User: The target is a tail assembly chaperone from Pseudomonas: MKKYARVVAGKVDNIFETANPITDEFPADQVWVDVSALPKIDYSWNAVNTDGVWTFTDSDMWGQPSMLAMQMRNERVTRFDKVNFTLTSSALVQKVELGLATPAEEAALLAYKQFFIAMSQVNKQPGYPLSVIWPEVP

The starting minibinder is: MKKVKNEFSDFSEEEMEILAEFFSKALKKRLQAKLKIKEYSYTNEDELFWIELEAPKGGKLLFKMRMSPEEVREILEELEQ

Here is the predicted structure of the unmutated complex.
């Protein structure tokens, strides 16, 4: 029985134990490192390869808020705050409703509406919540 | 499917199953692997979600994520929308 750590972008993102060759368990383009000799290894640890030698260090993830939930909250709040500030400060919705908007302002409001729709559908993406494609602010 | 019910958990068995199935689907796709849920747990005191999945040849995958009860509720609400 050996223990393997999956490394993605310098972090341990999964831990897998098997008695089989790791190449039989996952596609070969994934990086799985035998960590059976390490006294301790856990999810979110830093993983650095220097000249073919892997070094793992604790990231202190257990003492932090959930990165995934916090990231999703931050990504939503940041985008909504920016858009809502822009709409409020420009009175764009009011201009369009009252027939005072230029064609460029009408197009801008449509783009913001499409952005809000895309934001409401983020949780329906195939990669949610582990890999999310965030809509860009118009 | 094994689950741990804790009197200090705010979440129903159904809510926890929804969460576990969601992470299971995401992990299967991300790892491009056939995996079955073996066990999962969450407690408010530890603020820790973990899930264990089993591969066809008996290998075991462990995934852990620290989440506050509020963060778990936000995820469940997003999954229901």

Reply: Every structure and outcome here is a computed prediction rather than a measurement.

User: What does Ala26Pro/Arg30Glu do to the binder?

Reply: Binder Ala26 touches target Leu130, and Arg30 pairs with target Asp13 beside the like-charged Arg6. The candidate is expected to hurt. Pro26 adds target Gly127 and Glu30 pairs with Arg6, but proline may disturb the first helix.

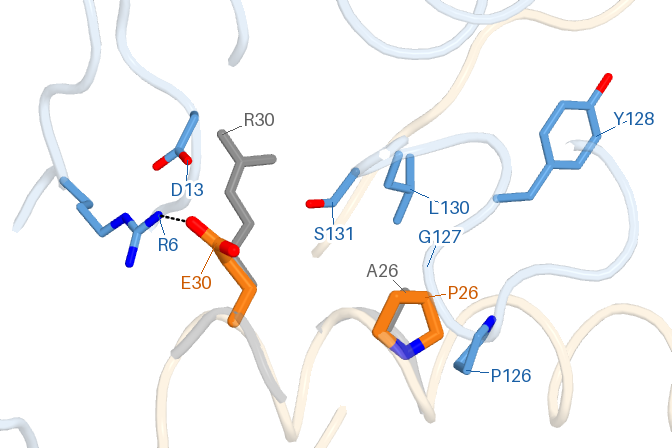
Ala26Pro/Arg30Glu near target Arg6, Asp13 and Leu130, with old side chains gray, new ones orange and target residues blue. Throughout, dashed lines are the polar contacts of just the one model drawn; only those that persist from model to model count as bonds in the text.

User: And Phe63Tyr/Glu74Met?

Reply: Phe63, in the binder's third strand, rests on target Tyr43; Glu74 has no steady partner. The prediction is essentially unchanged, so the starting design stays. Tyr63 also reaches target Leu130, to no evident benefit, and Met74 remains unengaged.

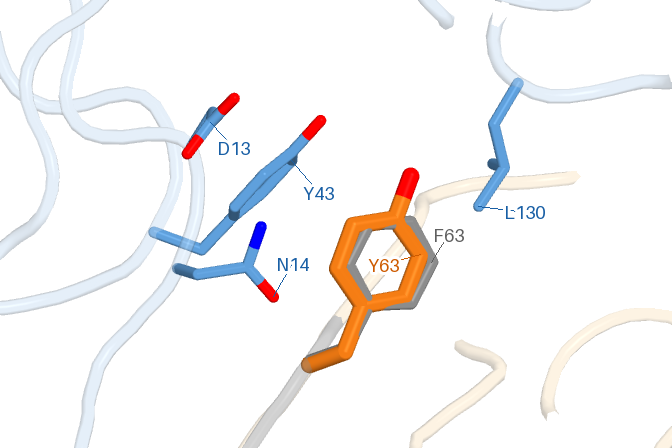
Phe63Tyr near target Tyr43 and Leu130.

User: What about Ala33Leu/Ala55Asn/Lys60Ala/Glu71Ser?

Reply: The old residues meet target Phe26, Phe16, the Glu17 backbone and Ala69, respectively. This candidate comes out far behind. It cannot be placed reliably, so contacts offer no explanation, though polar asparagine may suit Phe16 poorly.

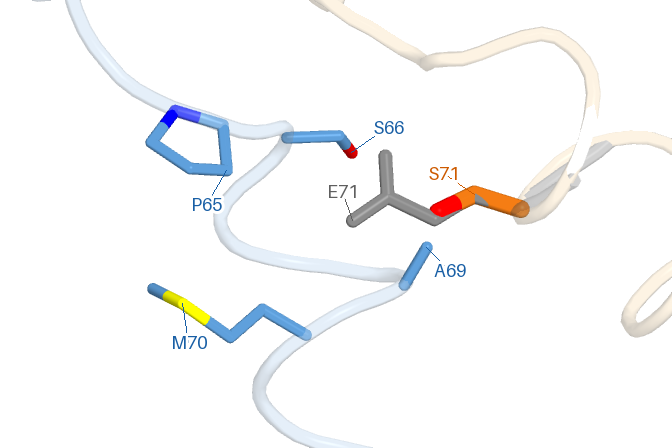
Glu71Ser laid onto the earlier pose, near target Ala69 and Met70.

User: How does Glu71His/Glu78Lys fare?

Reply: In the binder's second helix, Glu71 touches target Ala69, while Glu78 meets target Asn123 and hydrogen-bonds to Tyr128. The result is about level, and neither substitution is kept. The binder shifts and both positions lose their partners, suggesting those contacts are dispensable.

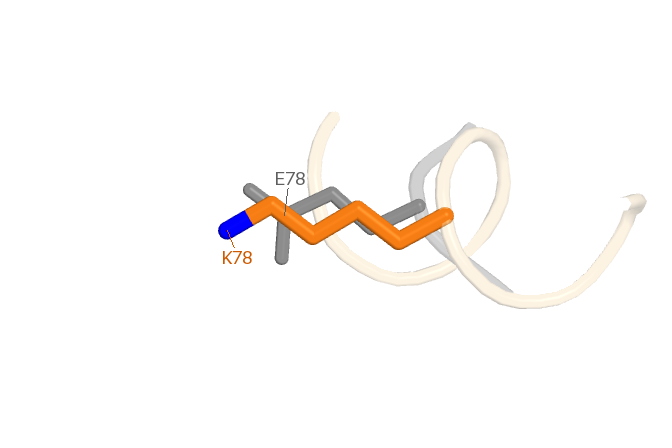
Glu78Lys, with the old binder laid onto the new pose and no target residue close enough to draw.

User: And Arg30Glu/Leu62His?

Reply: Binder Arg30 sits by target Arg6 and Asp13; Leu62 pairs backbones with target Ile15. This comes out ahead in the prediction and becomes the working design. Glu30 forms a salt bridge with Arg6, despite nearby Asp13. His62 keeps the pairing and adds hydrogen bonds to target Glu17 and Tyr43. Either substitution could supply the gain, and proline now looks the likelier cause of the first candidate's setback.

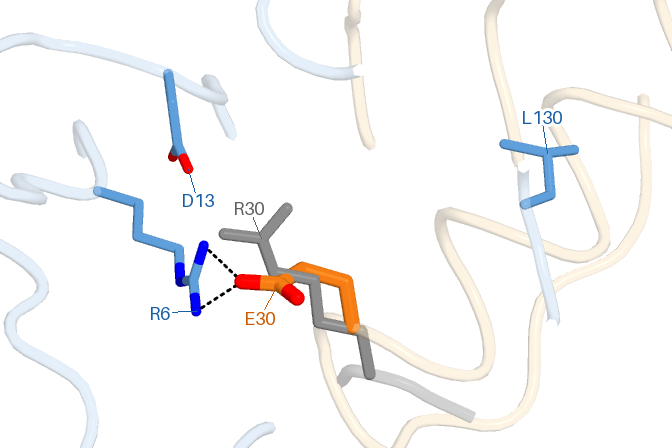
Arg30Glu near target Arg6 and Asp13.

User: What follows from Leu31Met/His62Tyr/Phe63Tyr/Arg66Val?

Reply: Binder Leu31 nestles among target Arg6, Asn14 and Phe26; His62, Phe63 and Arg66 meet target Glu17, Tyr43 (faintly) and Trp62, respectively. The set is expected to hurt. In a shifted pose, Met31 adds target Trp32, Tyr63 reaches target Leu130, and Val66 moves to target Pro65. Tyr62 lacks histidine's hydrogen bond to Glu17, one possible cost among several.

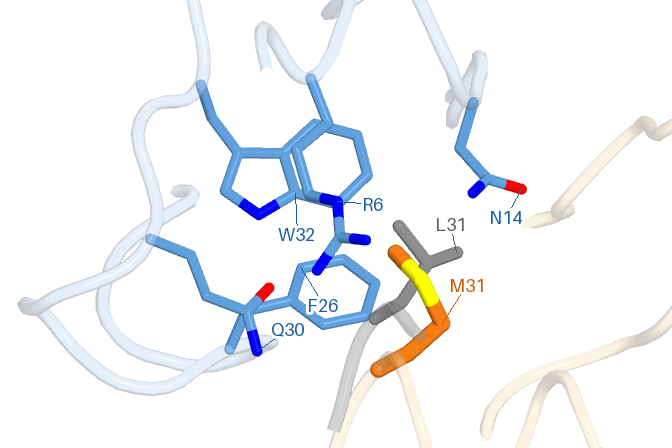
Leu31Met among target Arg6, Asn14, Phe26 and Trp32.

User: And Ala26Leu/Leu31Met?

Reply: Binder Ala26 lies against target Leu130, with Leu31 in the same pocket as before. The pair comes out behind. Leu26 only grazes Leu130, and Met31 again adds target Trp32, so longer side chains apparently do not ensure a better fit.

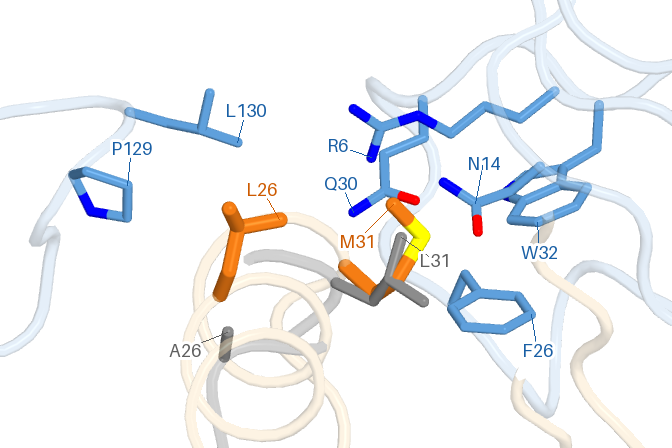
Ala26Leu/Leu31Met near target Phe26, Trp32 and Leu130.

User: What about Phe22Tyr/Arg66Pro?

Reply: Binder Phe22 touches target Pro129, and Arg66 target Trp62. The prediction hardly moves, leaving the working design as it is. Both contacts survive, which may explain the tolerance; Tyr22 also hydrogen-bonds to the target's Tyr128 backbone, and Pro66 reaches target Met61.

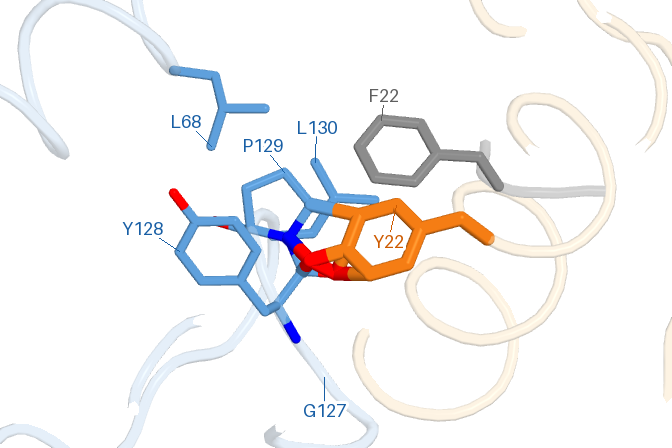
Phe22Tyr near target Tyr128 and Pro129.

User: How about Leu31Ser/Ala33Gly/Leu48Lys/Arg66Pro?

Reply: Binder Leu31 and Ala33 share target Phe26, while Leu48 skims target Met61 and Arg66 meets target Trp62. This is expected to hurt badly. The binder shifts, with Lys48 and Pro66 on Trp62. Ser31 retains only Phe26, and Gly33 leaves it, so lost hydrophobic packing is a likely cause.

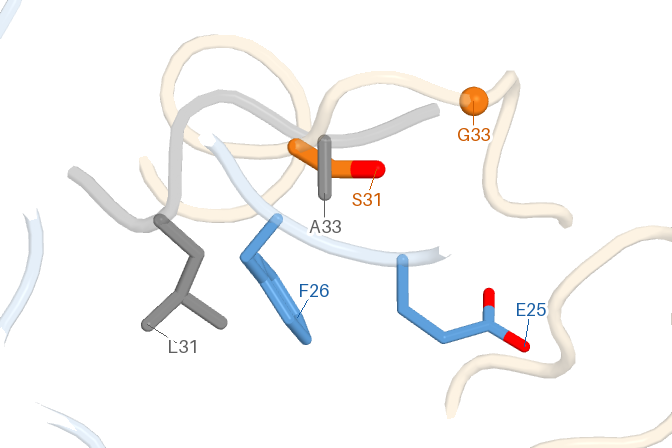
Leu31Ser/Ala33Gly near target Glu25 and Phe26, with the old binder laid onto the new pose.

User: And Leu31Thr/Lys60Arg/Phe63Trp/Arg66Ile?

Reply: Binder Leu31 occupies its pocket, Lys60 pairs backbones with target Glu17, Phe63 brushes target Tyr43, and Arg66 rests on target Trp62. The candidate falls far behind. Arg60 keeps the pairing and Trp63's backbone bonds to Tyr43, but the pose moves, Ile66 disengages, and Thr31 loses target Arg6 and Asn14. A small polar residue may again underfill the pocket.

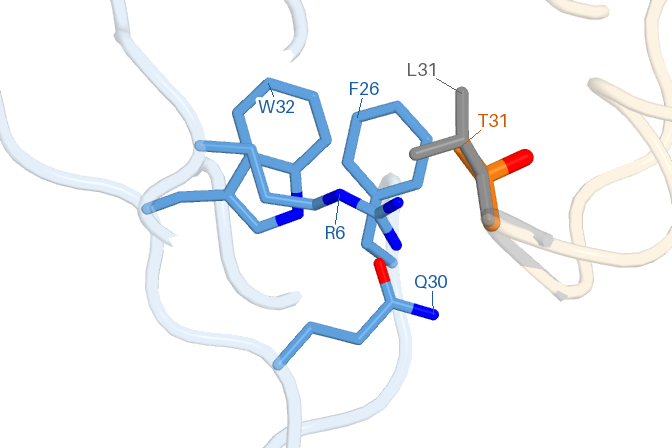
Leu31Thr near target Arg6 and Phe26, with the old binder laid onto the new pose.

User: What does Leu61Gly/Met65Phe do?

Reply: Binder Leu61 covers target Asn14 and Phe16; Met65 meets target Ser66 and Met67. The prediction puts this far behind. Phe65 finds target Pro65 and Ser66, but Gly61 scarcely reaches Phe16, binder Ala55 loses it, and His62 loses its bond to target Glu17. Glycine probably leaves a cavity and loosens the strand.

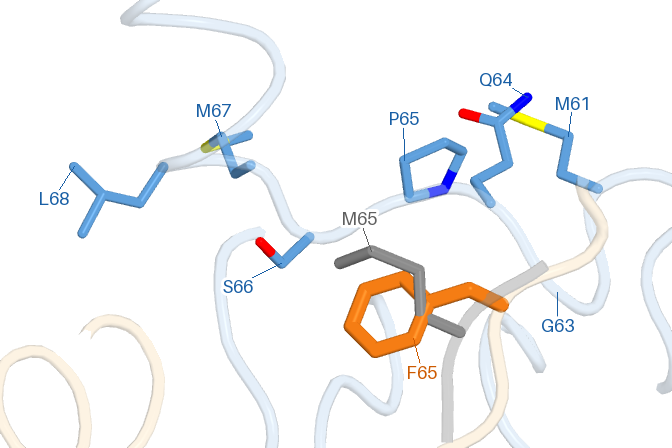
Met65Phe near target Pro65, Ser66 and Met67.

User: And Leu27Thr/Arg66Tyr?

Reply: Binder Leu27 grazes target Asn14, and Arg66 lies on target Trp62. Together the substitutions are expected to hurt greatly. Thr27 still grazes Asn14, Tyr66 hardly meets Trp62, and the shifted binder loses His62's bond to target Glu17. Leu27 might support the binder's fold, but the contacts leave the cause unclear.

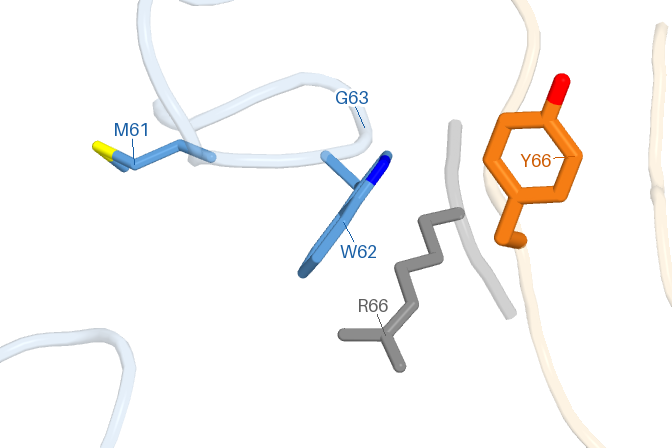
Arg66Tyr near target Met61 and Trp62.

User: What about Ala33Ile/Leu53Ala/Lys60Ile/Glu71Leu?

Reply: Ala33, in a binder loop, touches target Phe26, and Lys60 pairs with target Glu17; Leu53 and Glu71 lack steady partners. This is expected to help, and all four enter the working design. Ile33 spans target Phe16 and Phe26, Ile60 keeps the backbone pairing, and the others stay unengaged. Fuller coverage of the aromatic patch is a plausible reason, though no substitution is isolated.

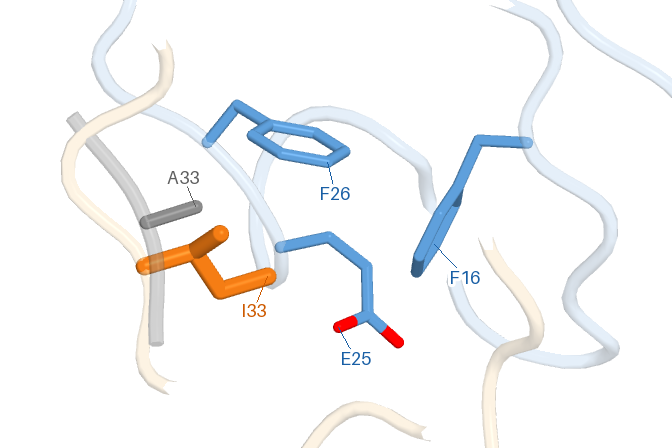
Ala33Ile near target Phe16 and Phe26.

User: And Ala55Met/Lys57Arg?

Reply: Binder Ala55 touches target Phe16; Lys57 meets target Glu25 and the Asp24 backbone. The pair comes out behind. Met55 spans Phe16 and Phe26, and Arg57 forms a salt bridge with Asp24, but binder Ile33 loses Phe16. Methionine may compete for the same space.

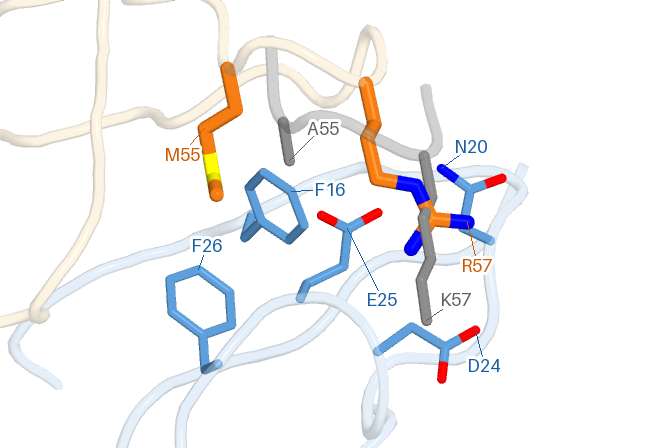
Ala55Met/Lys57Arg near target Phe16, Asp24 and Phe26.

User: How does Phe22Ile/Phe63Val fare?

Reply: Binder Phe22 lies against target Tyr128 and Pro129, and Phe63 against target Tyr43. Replacing them is expected to hurt. Ile22 has no lasting contact and Val63 only skims the target, suggesting these shorter side chains lack the rings' reach.

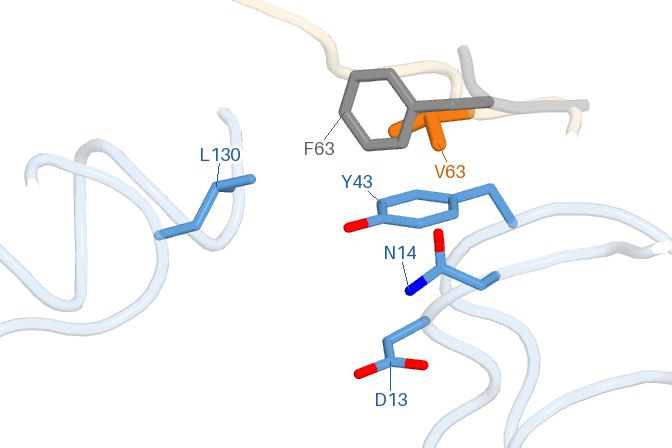
Phe63Val near target Asn14 and Tyr43.

User: And Glu30Thr/Arg66Glu/Ile75Met/Glu78Thr?

Reply: Binder Glu30, Arg66 and Glu78 meet target Arg6, Trp62 and Asn123, respectively; Ile75 has no steady partner. This comes out behind. The replacements keep those partners, but Thr30 offers hydrogen bonds in place of a salt bridge, and binder Ile33 loses target Phe16. Either loss could matter.

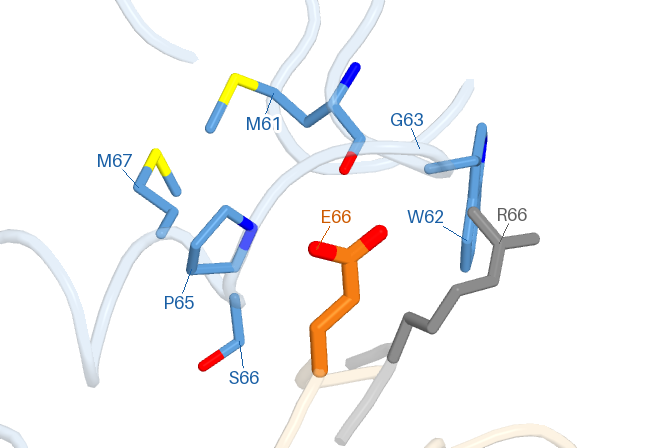
Arg66Glu near target Trp62 and Ser66.

User: Which design is best overall, and what does this target want?

Reply: The best carries Arg30Glu/Ala33Ile/Leu53Ala/Lys60Ile/Leu62His/Glu71Leu and comes out far ahead of the start in the prediction: MKKVKNEFSDFSEEEMEILAEFFSKALKKELQIKLKIKEYSYTNEDELFWIEAEAPKGGILHFKMRMSPELVREILEELEQ

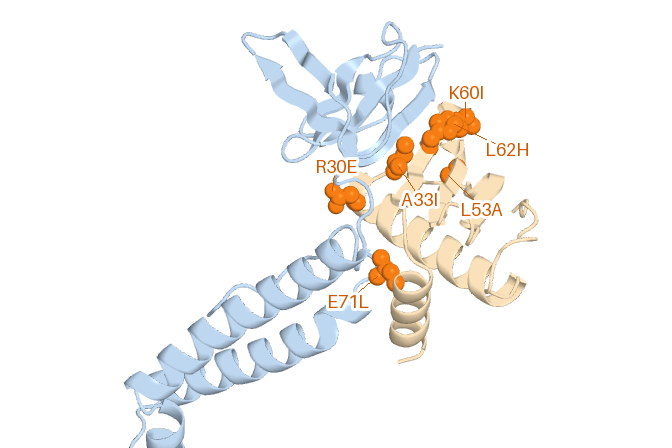
The final complex, with the target pale blue, the binder pale orange and side chains that differ from the start as orange spheres.

The predictions favor a binder strand whose positions 60 and 62 pair backbones with target Glu17 and Ile15, beside hydrophobic cover for target Phe16 and Phe26 from binder Leu31, Ile33, Leu61 and a small Ala55. They also favor an acid at binder position 30 facing target Arg6 together with histidine at 62 bonding to Glu17, and aromatic rings at 22 and 63 against target Pro129 and Tyr43.

They disfavor proline at binder position 26, small polar residues or methionine at 31, glycine at 61 and extra bulk at 55. Each of those substitutions comes with others, so the individual preferences remain inferences.